# Side-chain requirements of a minibinder against a MarR family regulator

The binding site on this target, a DNA-binding MarR family transcriptional regulator, mixes small nonpolar patches with long, flexible, charged side chains. Its mostly helical surface offers alanine, glycine, proline and leucine among glutamates, arginines and a lysine. A binder has to cover the nonpolar surface while accommodating charges of both signs, which are costly to remove from water.

All structures and outcomes described here come from computation, and none has been checked in the laboratory.

Target sequence: MTSMPPEERIGSHVKRAEQALLAAKNAALKPAAVTVPQYAALLWLSEKPGISAAALARLCGVTPPTMNTVLKNLQERALIERTPHEWHRNVLETRLTEEGRAAMELADAGAVRVERALAAAFSTQERDQLISLLGRCAEVLDAQR

Starting minibinder, 93 residues: GEEEFRQKIEALLATIERLIKEGEKLNRSGMDREEFEALKKILRRLREALKGANGEELKKIYKTAKLLYRAVKEQKKIAREDLEARRRNGLPT

Here is the predicted structure of the unmutated complex.
Amino acid sequence: MTSMPPEERIGSHVKRAEQALLAAKNAALKPAAVTVPQYAALLWLSEKPGISAAALARLCGVTPPTMNTVLKNLQERALIERTPHEWHRNVLETRLTEEGRAAMELADAGAVRVERALAAAFSTQERDQLISLLGRCAEVLDAQR
Amino acid sequence: GEEEFRQKIEALLATIERLIKEGEKLNRSGMDREEFEALKKILRRLREALKGANGEELKKIYKTAKLLYRAVKEQKKIAREDLEARRRNGLPT
Repeated sequence: MTSMPPEERIGSHVKRAEQALLAAKNAALKPAAVTVPQYAALLWLSEKPGISAAALARLCGVTPPTMNTVLKNLQERALIERTPHEWHRNVLETRLTEEGRAAMELADAGAVRVERALAAAFSTQERDQLISLLGRCAEVLDAQR
Repeated sequence: GEEEFRQKIEALLATIERLIKEGEKLNRSGMDREEFEALKKILRRLREALKGANGEELKKIYKTAKLLYRAVKEQKKIAREDLEARRRNGLPT
């Protein structure tokens, strides 16, 4: 017998919710023909042009090898392009192409709909509290490393 | 030529617009309203970009239009499947 049953563990509930969120988003992203990690990369690139692959991987919650695979796929599909920095020739800037921006916008519409449906299940107070509590979870867990 | 390619793009955009309208009719529940609005926003942006576009810009517009075409076909399919599922389960349509 375990000293803590799974239903009592905060981590079990967080994992279940994450899995449900990913499944809902993957279904909503089908018209854009991108995966959740690909969409996340496109979204962050639109917000932070020139971000490094390592920083992008951290923001997207994936490993650096996974992010390298994501970026390679996006580049092969012409959704992003990489160019030398105008002032720093040894630095590559990654930017969305027009096609990449369209794909990001289509994916974002589906992702936002999923987020709005999720938020509609809660009062404003419940939503704010949930976000705060999940943030505390992240802070406590980051301290365990 | 460039003029023929421009006319090809215009025809594709017109087809996309028709498919969006058909998809909106299938979206009786309103569930995918944001998705159809995003498709229309991109279509409007492509039409504006087409004004005065040169040959290089035309190629980029065409690539984005083809992406939009595939997206609207998928969105229509989703709307049709949702409508059929709602009818099968006795839900409002």

The binder meets the target through its second and third helices and the loop preceding helix 2. Each mutant is made from the incumbent, the best design up to that point, and is compared with it.

## The contact faces of helices 2 and 3

The first mutant carries Arg45→Asn in binder helix 2, where the arginine forms a salt bridge with target Glu105. The modelled interface deteriorates sharply, and the starting design remains the incumbent. The mutant cannot be placed reliably on the target, so its contacts are unknown. Asparagine is neutral and much shorter than arginine, and probably cannot replace the ion pair.

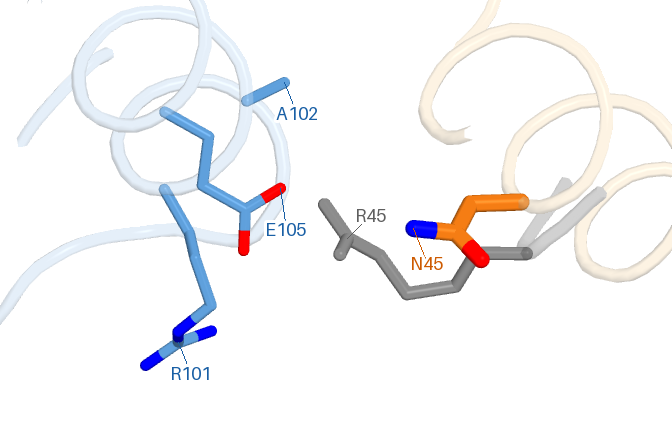
Arg45→Asn near target Arg101, Ala102 and Glu105, with the old side chain in gray, the new one in orange and target residues in blue. Here and below, any dashes link polar atoms that lie close in one sampled model; the text counts only contacts that most of the models share.

In binder helix 3, Thr64→Lys is combined with Leu67→Tyr. The threonine only grazes target Glu98, Glu99 and Ala102, while the leucine rests against Glu99. By the model, this mutant is far less likely to bind, and both mutations are dropped. No dependable arrangement of the complex emerges. Two larger side chains may crowd this face, although their effects cannot be separated.

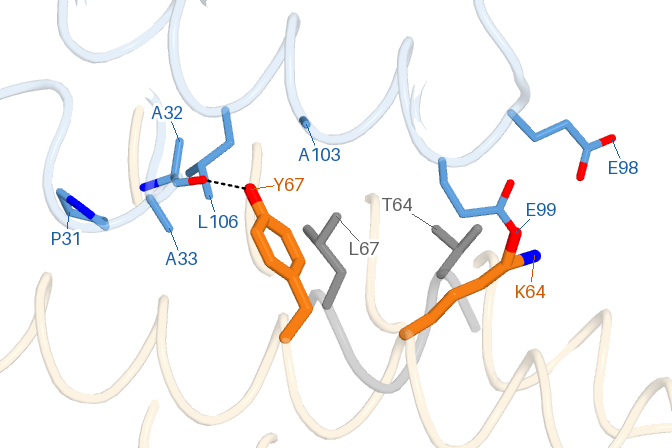
Leu67→Tyr and Thr64→Lys, with target residues including Pro31, Glu98, Glu99 and Leu106.

Leu67→Pro changes only the binder leucine that lies against target Glu99. The result is a large deterioration of the modelled interface, so the leucine stays. The binder's position is again uncertain. Proline lacks the backbone hydrogen needed for helical hydrogen bonding, and it may distort helix 3 as well as removing the leucine's contact.

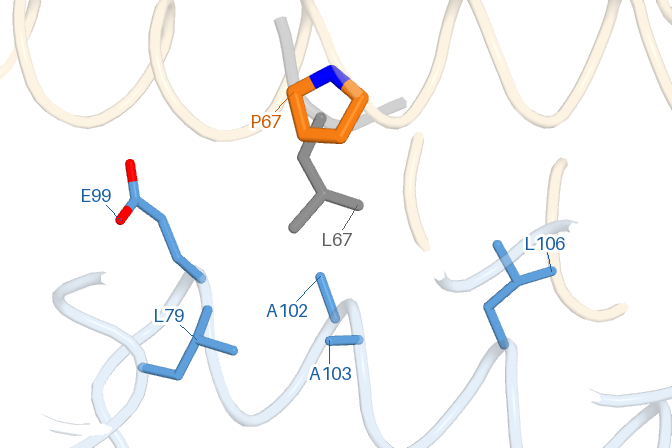
Leu67→Pro beside target Leu79, Glu99, Ala102, Ala103 and Leu106.

Two charge-preserving mutations in helix 2, Glu35→Asp and Lys41→Arg, come next. Binder Glu35 lies across target Ala109, Gly110 and Arg113 and forms a salt bridge with that arginine, whereas Lys41 hardly reaches target Glu105. The model rates the mutant less likely to bind, and it is set aside. Its contacts cannot be assigned with confidence. Aspartate may be too short to combine packing with the ion pair, but a contribution from Lys41→Arg is not excluded.

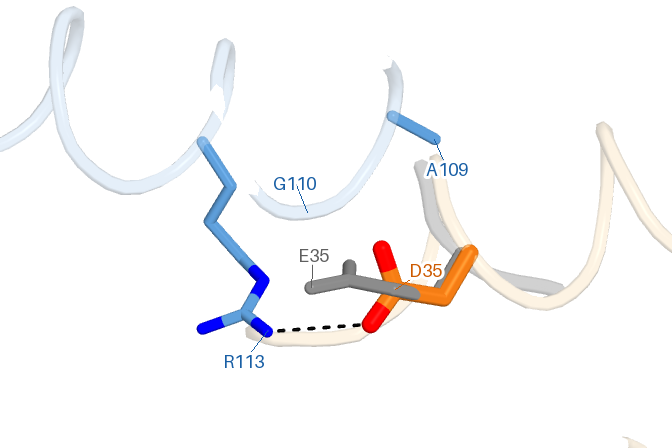
Glu35→Asp opposite target Ala109, Gly110 and Arg113.

## Around target Arg113 and Pro31

Asp32→Phe alters the binder loop before helix 2, replacing an aspartate that pairs with target Arg113. The modelled interface improves greatly, and this mutant becomes the incumbent. Phe32 now lies against Arg113. Other contacts appear too: binder Met31 with target Arg113, binder Arg45 with target Arg101, and binder Gln75 with target Pro31. An aromatic ring can associate with both the aliphatic stem and the charged head of arginine, which may be worth more here than a salt bridge competing with water.

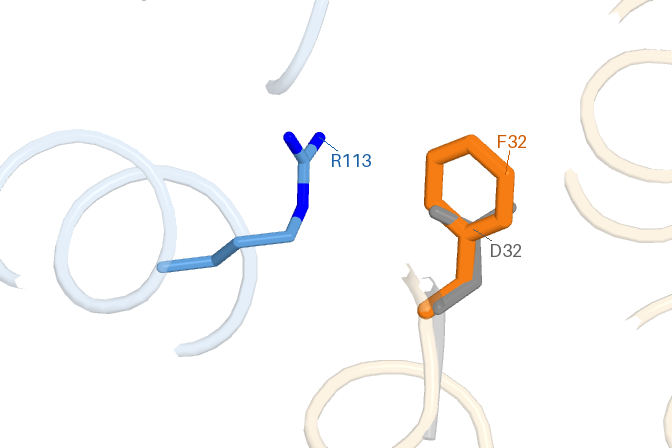
Asp32→Phe next to target Arg113.

With Phe32 in place, the next mutant combines Glu34→Asp and Thr93→Ser. Glu34, in binder helix 2, contacts target Arg113 and Arg116, with a hydrogen bond to the backbone of the former and a salt bridge to the latter. The binder's terminal Thr93 has no persistent partner. The modelled interface is essentially unchanged in quality, and the incumbent stands. Asp34 keeps only the salt bridge, Ser93 stays free of the target, and binder Leu68 loses its contact with target Leu106. The glutamate's additional interactions seem to contribute little.

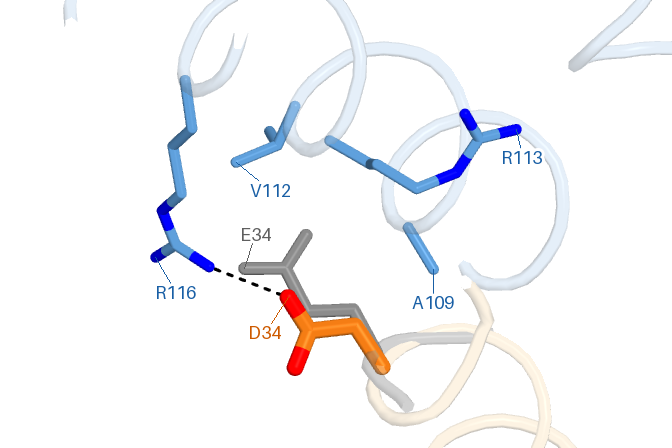
Glu34→Asp with target Ala109, Val112, Arg113 and Arg116.

Ala71→Thr affects a binder residue in helix 3 that sits against target Pro31. Predicted binding becomes far less likely, and alanine is retained. The model finds no trustworthy placement for the mutant. The space beside the proline probably suits a methyl group better than a branched, partly polar side chain, and threonine is also less favorable in a helix.

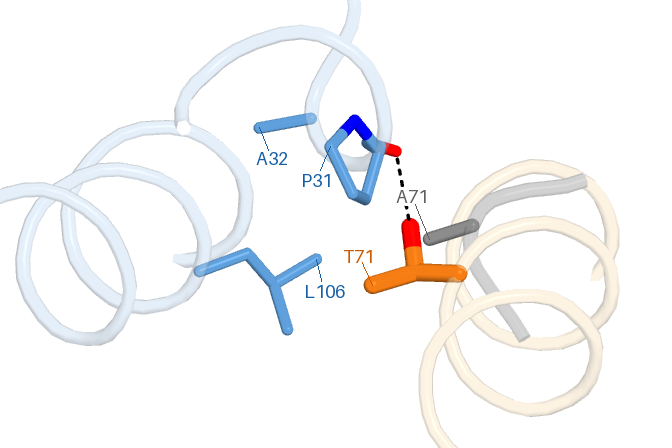
Ala71→Thr near target Pro31, Ala32 and Leu106.

Glu35→Asn replaces the binder glutamate that covers target Ala109 and Gly110 and pairs with Arg113. The modelled interface deteriorates, so the mutation is not kept. Asn35 only brushes these residues, and the salt bridge is gone. Binder Met31 also parts from target Arg113, and binder Leu68 from target Leu106. Taken with the earlier aspartate-containing mutant, this suggests that reach matters at position 35, probably along with charge.

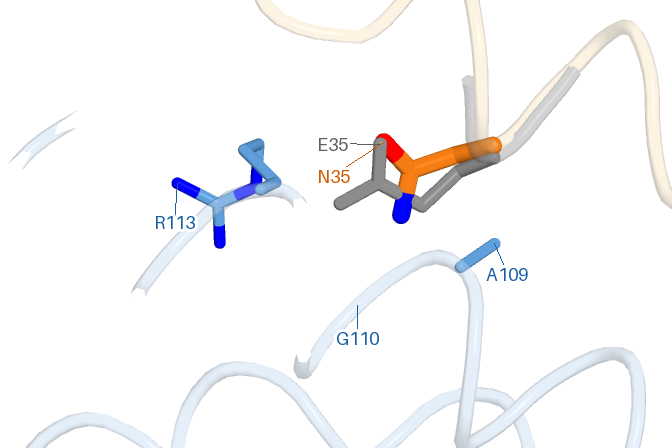
Glu35→Asn facing target Ala109, Gly110 and Arg113.

## Helix 2 and its loop along target Glu105 to Arg113

Phe32→Ser and Arg45→Asp are introduced together. In the incumbent, the phenylalanine leans on target Arg113, while the arginine pairs with target Glu105 and touches Arg101 despite their like charges. This combination is much less likely to bind, by the model, and is discarded. No reliable complex is available to inspect. Both the loss of the aromatic contact and the placement of an acid near Glu105 could contribute.

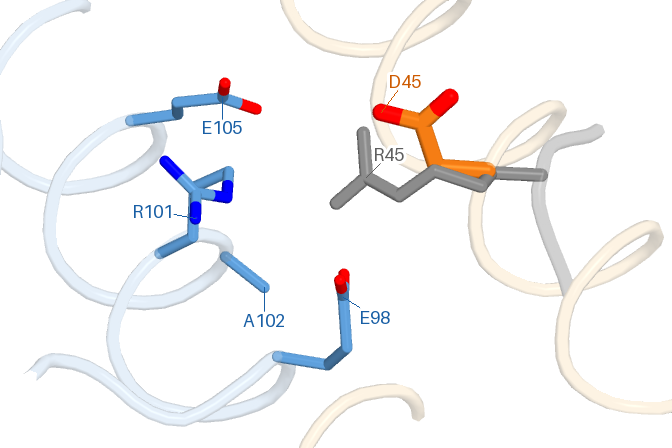
Arg45→Asp among target Glu98, Arg101, Ala102 and Glu105.

Met31→Trp and Leu39→Trp enlarge two nonpolar binder residues. The loop methionine contacts target Arg113, and the helix 2 leucine contacts target Leu106. A severe deterioration of the modelled interface follows, leaving the incumbent in place. Where the tryptophans would sit is uncertain. An indole may be too bulky for the contact between the two leucines, but the mutation in the loop could also be responsible.

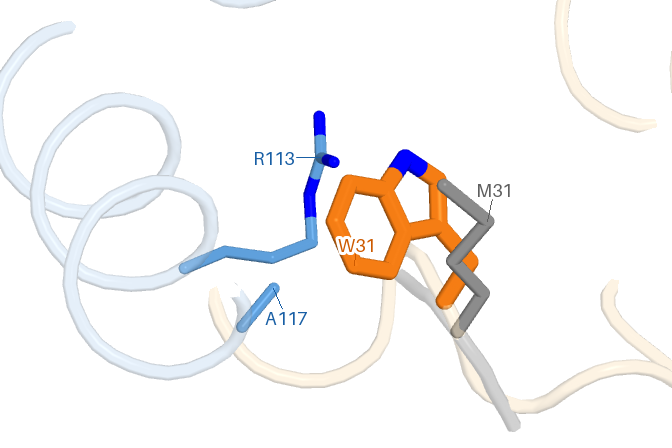
Met31→Trp near target Arg113 and Ala117, with the mutant superimposed on the earlier design's pose.

Another mutant pairs Arg45→Glu with Lys60→Ile. Binder Arg45 engages target Glu105 and Arg101, whereas Lys60, in helix 3, makes no lasting contact with the target. The model makes binding far less likely, and neither mutation is carried forward. The docking geometry is unresolved. Charge reversal opposite Glu105 is the more obvious explanation, although an effect of Ile60 on the binder itself remains possible.

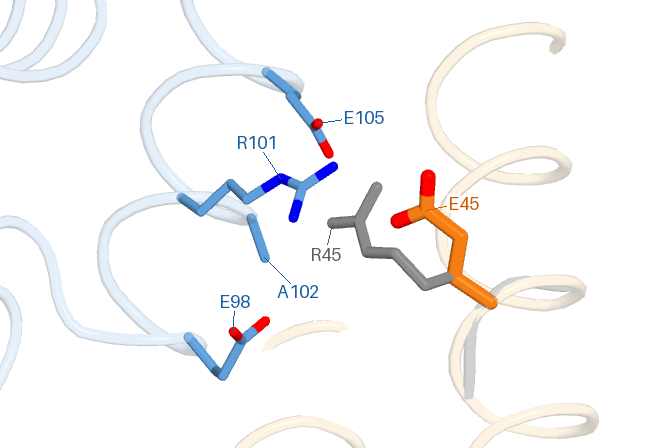
Arg45→Glu, overlaid on the earlier design's pose, with target Glu98, Arg101, Ala102 and Glu105.

Arg45→Asp is then made alone, replacing the same partner of target Glu105 and Arg101 while keeping Phe32. The modelled interface deteriorates greatly, and Arg45 stays. This mutation is therefore sufficient to leave the binder without a well-defined placement. Asparagine, glutamate and aspartate at this position all occur in much poorer mutants, consistent with a need for a long, positive side chain near Glu105.

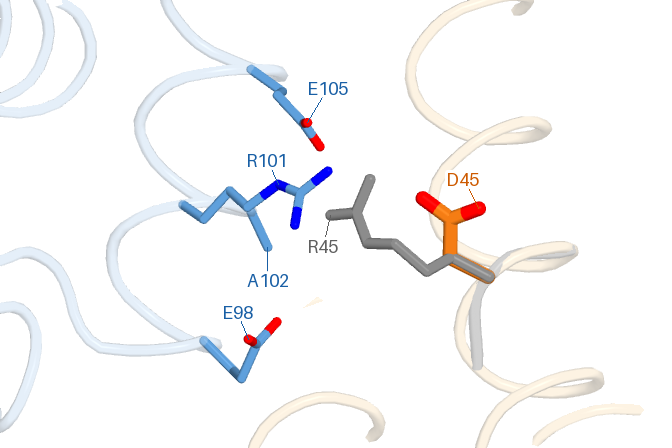
The single mutation Arg45→Asp, laid onto the earlier design's pose, beside target Glu98, Arg101, Ala102 and Glu105.

## Contacts with target Pro31, Leu106 and Arg116

Ile78→Glu puts an acid in binder helix 3 where isoleucine touches target Pro31. By the model, the mutant is more likely to bind, and it becomes the incumbent, carrying both Phe32 and Glu78. The glutamate still rests on Pro31, so the contacts do not explain the gain. Longer-range attraction to target Lys30 or better compatibility with water is conceivable, but no new salt bridge appears.

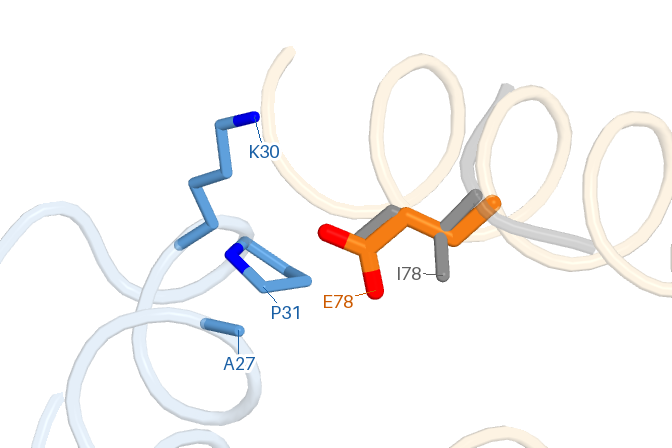
Ile78→Glu alongside target Ala27, Lys30 and Pro31.

Ile42→Gln changes a residue in binder helix 2 that nestles against target Ala102 and Leu106. Here the modelled interface deteriorates steeply, and isoleucine is kept. The mutant's contacts cannot be established. Neither target side chain can form a hydrogen bond with an amide, so glutamine would probably shed water without compensation while giving up nonpolar packing.

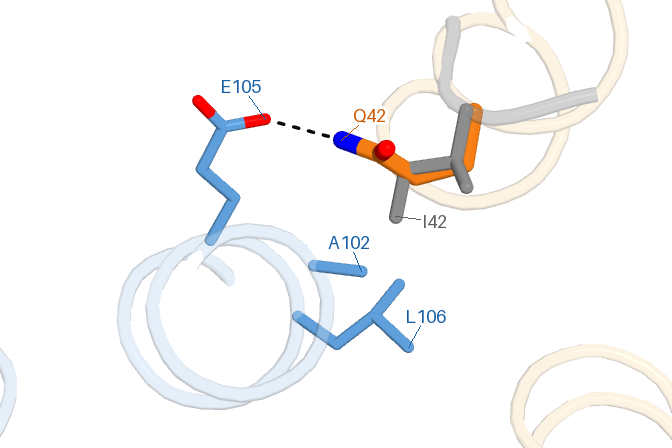
Ile42→Gln opposite target Ala102, Glu105 and Leu106.

Glu34→Leu is made together with Val72→Ala. In this incumbent, binder Glu34 lies against target Arg116 and forms a salt bridge with it, while Val72 in helix 3 has no regular target contact. The modelled interface improves, and both mutations pass into the new incumbent. Leu34 contacts target Val112, Arg113 and Arg116, Ala72 remains outside the interface, and binder Glu74 gains a salt bridge to target Lys30. Leucine plausibly suits the valine and the arginine stems, although neither mutation is tested alone.

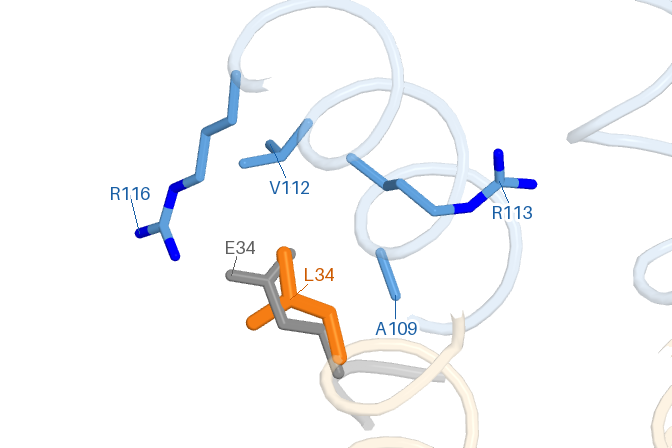
Glu34→Leu beside target Ala109, Val112, Arg113 and Arg116.

Glu74→Pro replaces the helix 3 glutamate that touches target Lys30 and Pro31 and pairs with the lysine. The predicted likelihood of binding stays about level, and the incumbent is retained. Pro74 keeps only the Pro31 contact. Binder Leu34, Leu67 and Gln75 gain contacts with target Ala109, Ala103 and Pro31, respectively. Meanwhile, binder Ala71 leaves Pro31, and binder Lys77 is no longer close to the like-charged Lys30. These adjustments may offset the lost salt bridge and any strain from proline.

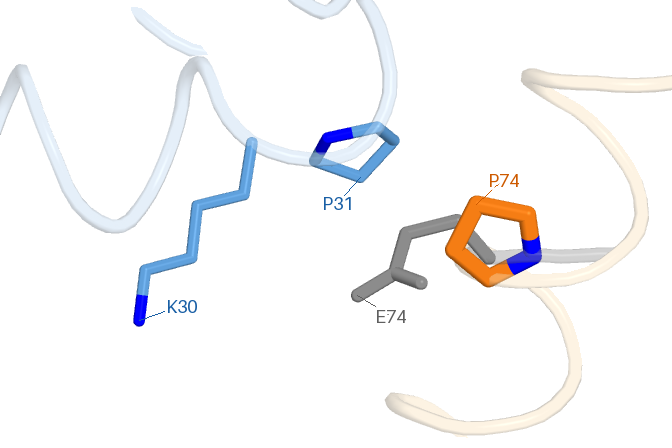
Glu74→Pro next to target Lys30 and Pro31.

## The interface as a whole

The best design overall carries Asp32→Phe, Glu34→Leu, Val72→Ala and Ile78→Glu. By the model, it is far more likely to bind than the starting design, and its interface is predicted with confidence.

Final sequence: GEEEFRQKIEALLATIERLIKEGEKLNRSGMFRLEFEALKKILRRLREALKGANGEELKKIYKTAKLLYRAAKEQKKEAREDLEARRRNGLPT

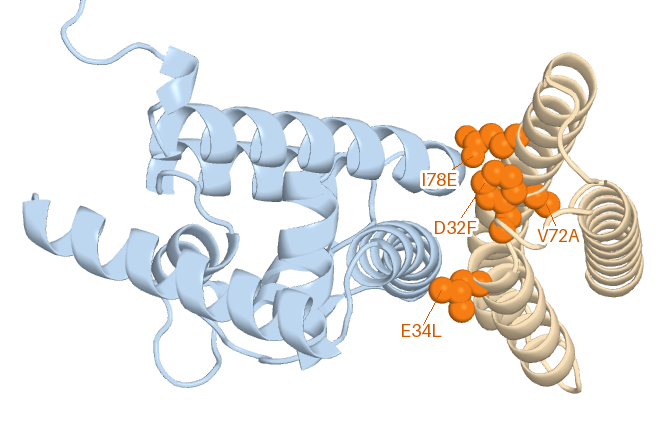
The final complex, with the target in pale blue, the binder in pale orange and side chains that differ from the start as orange spheres.

Around target Val112, Arg113 and Arg116, the predictions favor nonpolar packing combined with a well-placed acid. Binder position 32 does better with an aromatic ring than with aspartate, and position 34 accepts leucine, with a gain seen alongside Val72→Ala. Position 35 appears to need glutamate's length and charge. Further along helix 2, they favor a nonpolar residue such as Ile42 against target Ala102 and Leu106, and a long cation at position 45, whose arginine pairs with both target Glu98 and Glu105 in the final design.

On helix 3, the predictions favor Leu67 against target Glu99, and a small Ala71 together with Glu78 against target Pro31, while position 74 is more tolerant. They argue against short or acidic residues at 45, a polar amide at 42, proline at 67 and a branched side chain at 71. Added bulk at 31 and 39, or at 64 and 67, also looks best avoided, though that evidence comes only from paired mutations.